Interviewer: The target is a putative restriction endonuclease domain-containing protein from Pirellulales, possibly just one domain: MITASHLLTAEELFRMSEEETRWCELIEGEILLISPPGFAHAIVSQRVSLLLLEFVDHQQIGQVVIAKAGFLVGRDPDTVMAPDGAFVRQERIDAIGLTSAYFPEAPAMVFEVISPTDRFSEVGRKMRRWLKGGVELAWVIDPTARTITVYQALDNIHVLTDKDSLTGGSVLPGFECRVADLFAGL

The starting minibinder is: SKKPVRVRDEGFSPEDYKQFIEMLEKIILKRAPDDPEIVAEVERIAAEADKDGNLEELIVRLLERLLAL

Modelled complex:
């Protein structure tokens, strides 16, 4: 670690933001650079997002957020994370109101589509940050392995394969899709 | 702030760094197009990036400039 550095705040990051800089996260005051997604990962992310959006809109239970929207999940020092997709409960949106800044708390659910260059330890650290930040359900989607790892807690993790269905548990009750459908044609 | 901004990544290639540098340069020049000292600073950083200088340090310098705007 280098000595004495400037720890950024969420507000500073937001003021720096342009469309091109939305690919940064803030991890305990330090900027983490995010690579653009690959083609296969973009397809899977879109498929998951569309299925979630259709379900959430019919159930009128909240909003699905994509395009690396930022969530402030830690303060002093600040952590702002930008998932591939998220679900936010409607009552939280209603209570907080419209904001032009980052959403000021963790979403109820996130999903992350990983690439071959993502290391296991890096994914694990990201999931710990999400769960400690208040996320109740996280999906790690691996198009290469054709698996989905479902995190309901740090000690409640299970892996789904092509033969399984993905469900939303208590966070998205009644949501279901076939894992194989998310990877079809890939 | 006078303290350096901390930047890290997990898997950035030199090309990824250069692409991010170019993006930051465009933002700075869009916000301060008529400041000759800032334009010269950005041009020097661009030249250092083309010579494969310390790309992470160049990103830090650009972010510090952007914070100061």
């Amino acid at each position: 670690m280098i000595t004495a550095s400037h720890l950024l705040t969420a507000e500073e990051l937001f003021r720096m933001s342009e469309e091109e800089t939305r690919w940064c996260e803030l991890i305990e005051g330090e900027i983490l650079l995010i690579s653009p997604p690959g083609f296969a990962h973009a397809i899977v992310s879109q498929r998951v997002s569309l299925l979630l959006l259709e379900f959430v809109d019919h159930q009128q239970i909240g909003q699905v957020v994509i395009a690396k929207a930022g969530f402030l999940v830690g303060r002093d020092p600040d952590t702002v994370m930008a998932p591939d997709g998220a679900f936010v409960r409607q009552e939280r949106i209603d209570a907080i109101g419209l904001t032009s800044a980052y959403f000021p708390e963790a979403p109820a659910m996130v999903f992350e589509v990983i690439s071959p260059t993502d290391r296991f330890s890096e994914v694990g650290r990201k999931m710990r940050r999400w769960l400690k930040g208040g996320v109740e359900l996280a999906w790690v989607i691996d198009p290469t392995a054709r698996t989905i790892t479902v995190y309901q807690a740090l000690d409640n993790i299970h892996v789904l394969t092509d033969k399984d269905s993905l469900t939303g548990g208590s966070v998205l009750p009644g949501f279901e899709c076939r894992v194989a459908d998310l990877f079809a044609g890939l | 702030s006078k303290k350096p901004v901390r930047v890290r990544d997990e898997g950035f290639s030199p090309e990824d760094y250069k692409q991010f540098i170019e993006m930051l340069e465009k933002i700075i020049l869009k916000r301060a197009p008529d400041d000759p000292e800032i334009v010269a600073e950005v041009e020097r950083i661009a030249a250092e990036a083309d010579k494969d200088g310390n790309l992470e340090e160049l990103i830090v310098r650009l972010l510090e400039r952007l914070l100061a705007l």

Where do they meet?

Designer: The binder's strand pairs with the target's strand at I31 and L33, while its helices cover target L33 and the stretch around M16. Structures and outcomes here are computed, not measured, and real binding may differ.

Interviewer: Which way do R to K at binder position 6 and D to E at 16 move binding?

Designer: Neither way, by prediction, so the parent sequence stays. K6 keeps arginine's salt bridge to target E30, and E16 adds a hydrogen bond to target S35 without evident benefit.

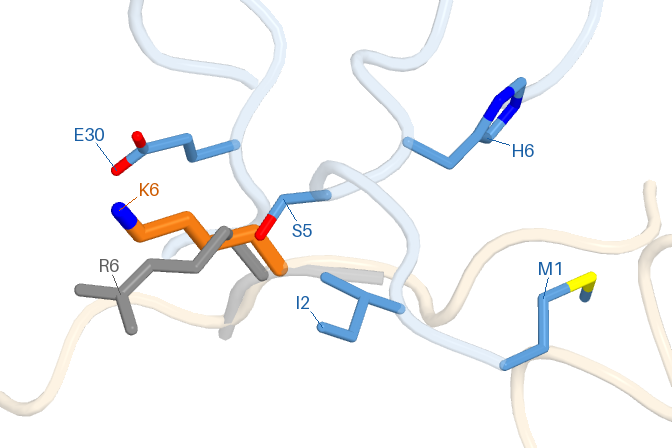
R to K at position 6 near target S5 and E30, with the old side chain gray, the new orange and target residues blue. Only one of the repeated predictions is pictured each time, with dashes for its possible hydrogen bonds; a bond that most other predictions lack is treated as absent in the text.

Interviewer: Do R to E at position 6 and D to E at 9 strengthen binding?

Designer: No, predicted binding weakens, with no reliable pose. An acid replacing R6 may repel target E30, though position 9, against target L33, changes too.

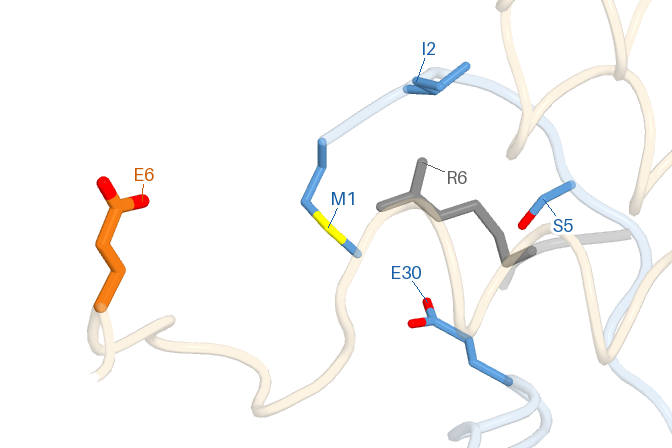
R to E at position 6, overlaid on the parent's pose near target S5 and E30.

Interviewer: Is binding better with R to D at position 6, D to A at 16 and I to L at 27?

Designer: No, it is modelled as worse, and the placement is uncertain. Another acid replaces target E30's salt-bridge partner, but the other substitutions could contribute.

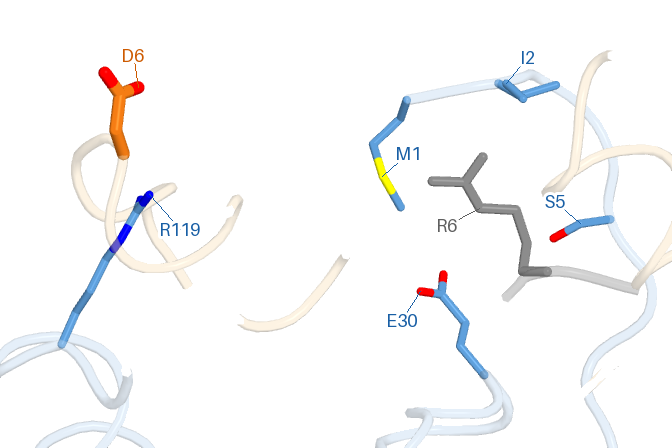
R to D at position 6, overlaid on the parent's pose near target E30 and R119.

Interviewer: My budget covers only improvements. Do P to Q at position 4 and D to E at 16 qualify?

Designer: They do; predicted binding rises, making this the parent sequence. Q4 keeps the backbone hydrogen bond to target H6 and adds contact with target T3, while E16 grazes target S35. E16 brought no gain alongside K6, so Q4 may matter more.

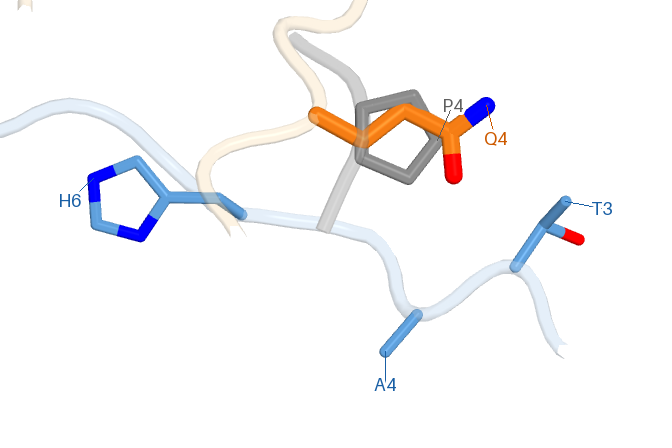
P to Q at position 4 near target T3 and H6.

Interviewer: How do K to N at position 3, Q to M at 4 and L to F at 69 look?

Designer: Poor; predicted binding deteriorates. Q4 had the firmest target contacts of the three, but without a dependable pose the cause is unclear.

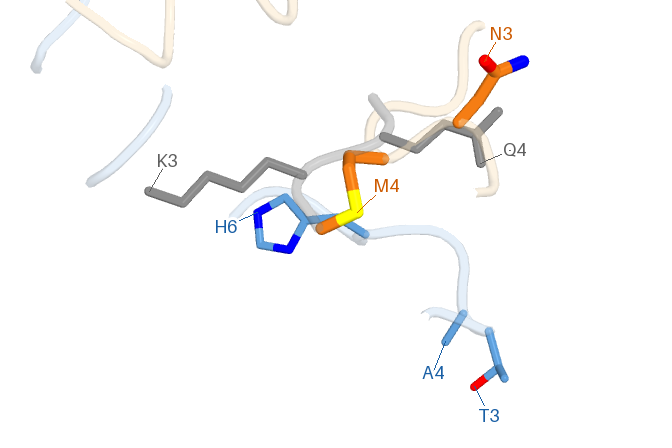
Q to M at position 4 and K to N at 3, near target T3 and H6.

Interviewer: Where do R to E at position 6 and I to Y at 59 take binding?

Designer: Sharply downward in the prediction, with no settled pose. The acid may repel target E30, and tyrosine may crowd target L33, where I59 sits.

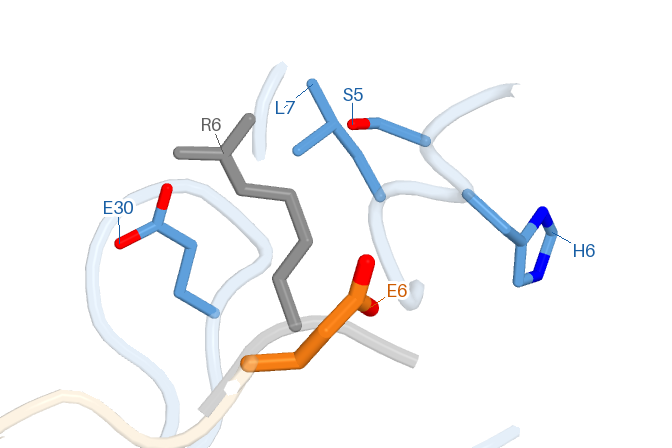
R to E at position 6, overlaid on the parent's pose near target S5 and E30.

Interviewer: Do F to R at position 20 and L to E at 66 bring stronger binding?

Designer: No, computed binding is much weaker, and no convincing complex forms. F20 lies against target L33 and I34, and L66 against target M16, so charges probably suit these greasy contacts badly.

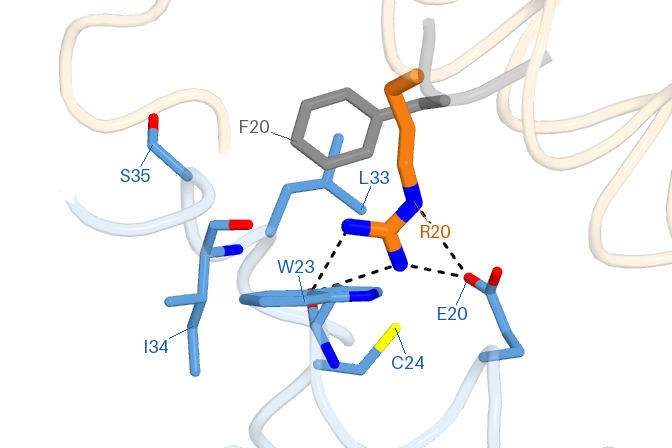
F to R at position 20 near target W23, L33 and I34.

Interviewer: Does it bind better with S to Q at position 1, Q to E at 4 and E to D at 16?

Designer: No, worse by prediction, with an uncertain pose. Both substitutions from the parent's improving round are replaced, possibly costing the contacts with target T3 and S35.

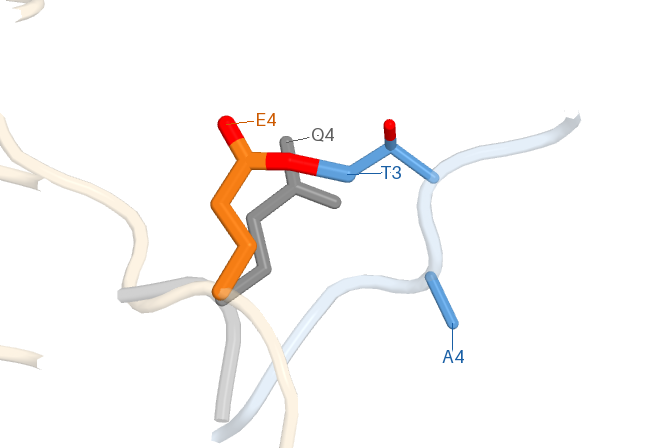
Q to E at position 4 near target T3 and A4.

Interviewer: Do E to V at position 10 and F to Y at 20 earn a place in my budget?

Designer: Yes, predicted binding goes up, and both carry forward. V10 still touches target L32 but removes an acid near target E122. Y20 keeps a ring against target L33 and adds hydrogen bonds to the target backbone at W23 and I34. Either could explain the gain.

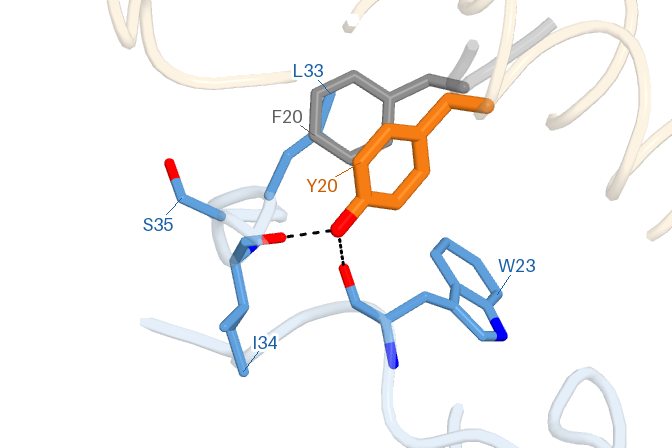
F to Y at position 20 near target W23, L33 and I34.

Interviewer: What is the outlook for I to S at position 27, D to K at 50 and L to V at 67?

Designer: Poor; modelled binding declines. S27 trades contact with target E18 for a hydrogen bond to target E20, V67 leaves target E12 and M16 for L8, and K50 has no lasting contact. Binder Y20 loses its bond to target I34, which may contribute.

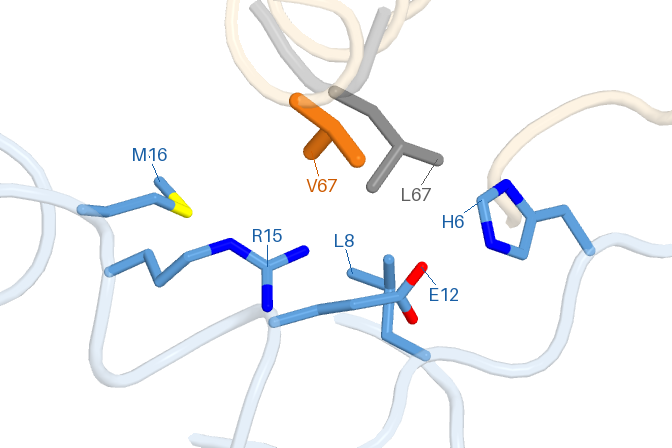
L to V at position 67 near target L8, E12 and M16.

Interviewer: In what direction do M to F at position 23 and R to K at 31 move binding?

Designer: Downward, as predicted. F23 adds contact with target T21, but K31 loses arginine's salt bridge to target E18 and hydrogen bonds to the target backbone at R15 and S17. Lysine may be unable to reproduce that network.

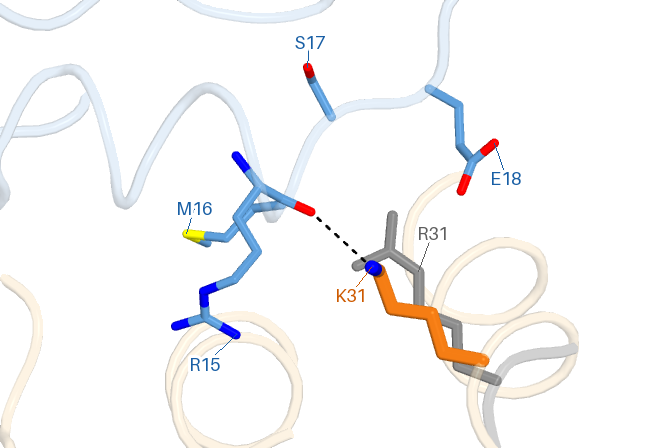
R to K at position 31 near target R15, S17 and E18.

Interviewer: Is binding stronger with D to A at position 9, I to S at 27 and L to V at 67?

Designer: Yes, stronger binding is predicted, giving a new parent sequence. A9 rests on target L33, whereas D9 only brushed target R119. S27 and V67 again meet target E20 and L8, but the pose shifts, and binder K2 and K3 gain hydrogen bonds to target H6 and L7. S27 and V67 fared worse alongside K50, so alanine's presence or that lysine's absence seems decisive.

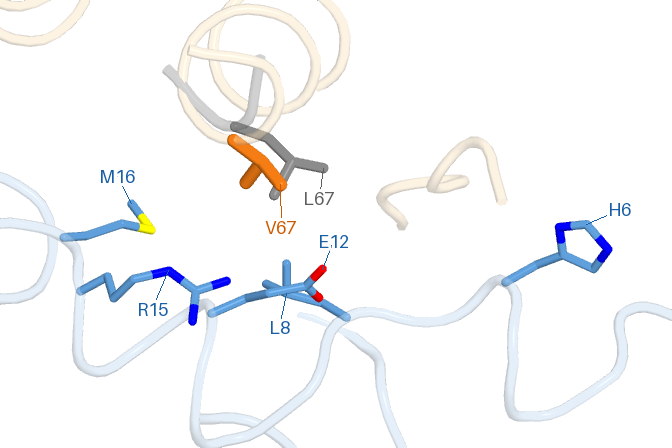
L to V at position 67 near target L8, E12 and M16.

Interviewer: Does it bind better with F to Y at position 12, Y to W at 20 and S to T at 27?

Designer: No, far worse in the prediction, with no trustworthy pose. F12 and Y20 both touch target W23 and L33, so larger rings may overcrowd that patch. T27 could also disturb the bond to target E20.

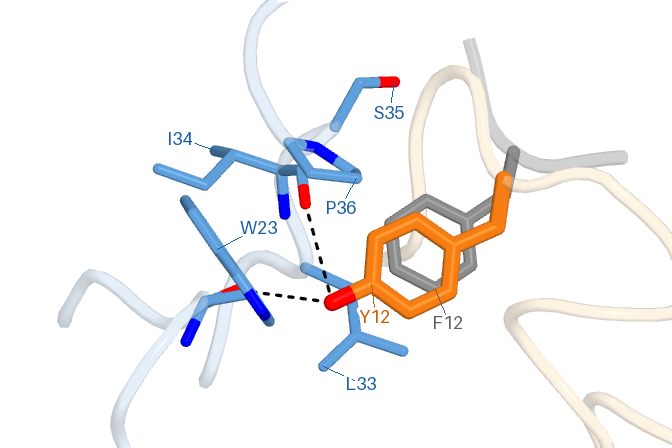
F to Y at position 12 near target W23, L33 and I34.

Interviewer: Do Y to L at position 17 and A to S at 68 merit funding?

Designer: They don't; predicted binding drops steeply. Neither position steadily touches the target, before or after. Binder K2 and K3 lose bonds to target H6 and L7, but the contacts don't explain why.

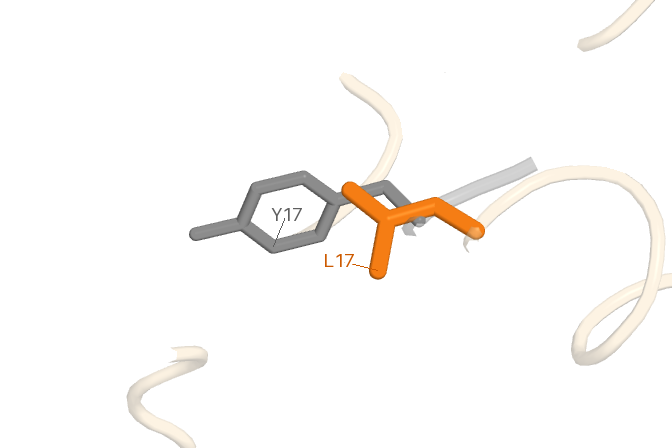
Y to L at position 17, with no target residue close enough to draw.

Interviewer: How do F to V at position 12, Y to L at 17 and E to L at 56 look?

Designer: Promising: predicted binding improves, and this becomes the parent sequence. V12 gives up target W23 but keeps L33, I34 and S35, while L17 and L56 lightly touch target L33. A more hydrophobic surround may suit that leucine, though no substitution is isolated, and L17 also appeared in the preceding loss.

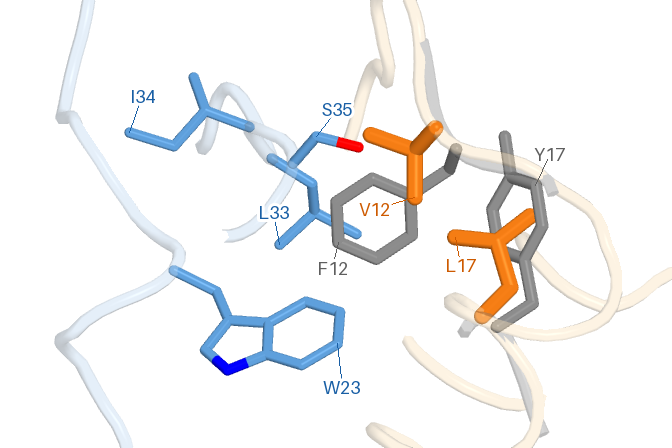
F to V at position 12 and Y to L at 17, near target L33 and I34.

Interviewer: Which way does binding go with R to E at position 6 and L to Y at 66?

Designer: Far downward, by prediction. E6 keeps its backbone bond to target I31 but sits near the like-charged target E30, a plausible penalty. Y66 gains a hydrogen bond to target E20, while binder K3 loses its hold on target S5, L7 and E12.

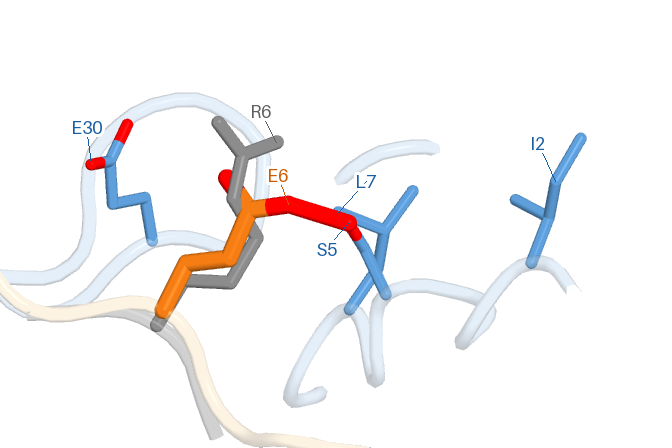
R to E at position 6 near target S5 and E30.

Interviewer: Do Q to N at position 4, R to M at 6 and E to M at 16 strengthen binding?

Designer: No, expected binding weakens. N4 and M6 keep their backbone bonds but lose target I2, and binder M16 cannot make glutamate's hydrogen bond to target S35. Binder K3 again loses contacts, so the cause may be shared.

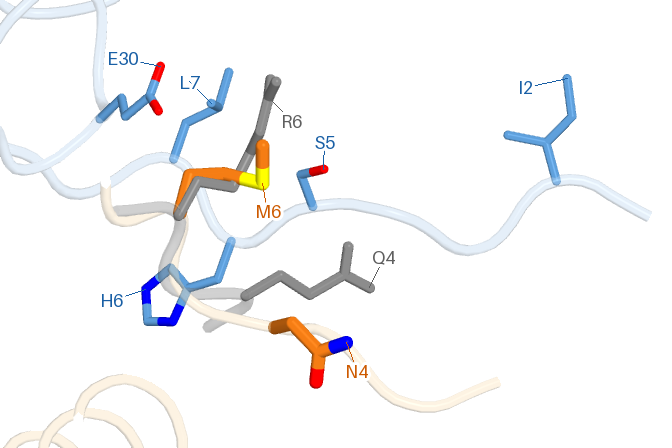
R to M at position 6 and Q to N at 4, near target I2, H6 and E30.

Interviewer: Which design is best overall?

Designer: The parent sequence that gains V12, L17 and L56, predicted to bind far better than the start: SKKQVRVRAVGVSPEELKQYIEMLEKSILKRAPDDPEIVAEVERIAAEADKDGNLLELIVRLLERLVAL

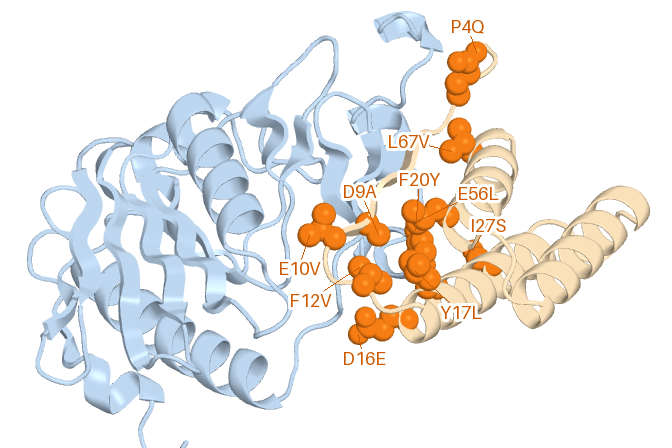
The final complex, target pale blue and binder pale orange, with side chains that differ from the start as orange spheres.

Interviewer: What does this target want from a binder?

Designer: The predictions favor backbone pairing from binder positions 6, 8 and 10 to target I31 and L33, with hydrophobic side chains at 7, 10, 12 and 59 around that strand and Y20 against target W23 and L33. They favor polar anchors too: K3 and Q4 along the target's N-terminal stretch, E16 at target S35, S27 and R31 at target E20, and a positive residue at 6 beside target E30.

They argue against acids at binder position 6, charges at 20 and 66, and enlarged rings at 12 and 20, though every one of these was tried alongside other substitutions.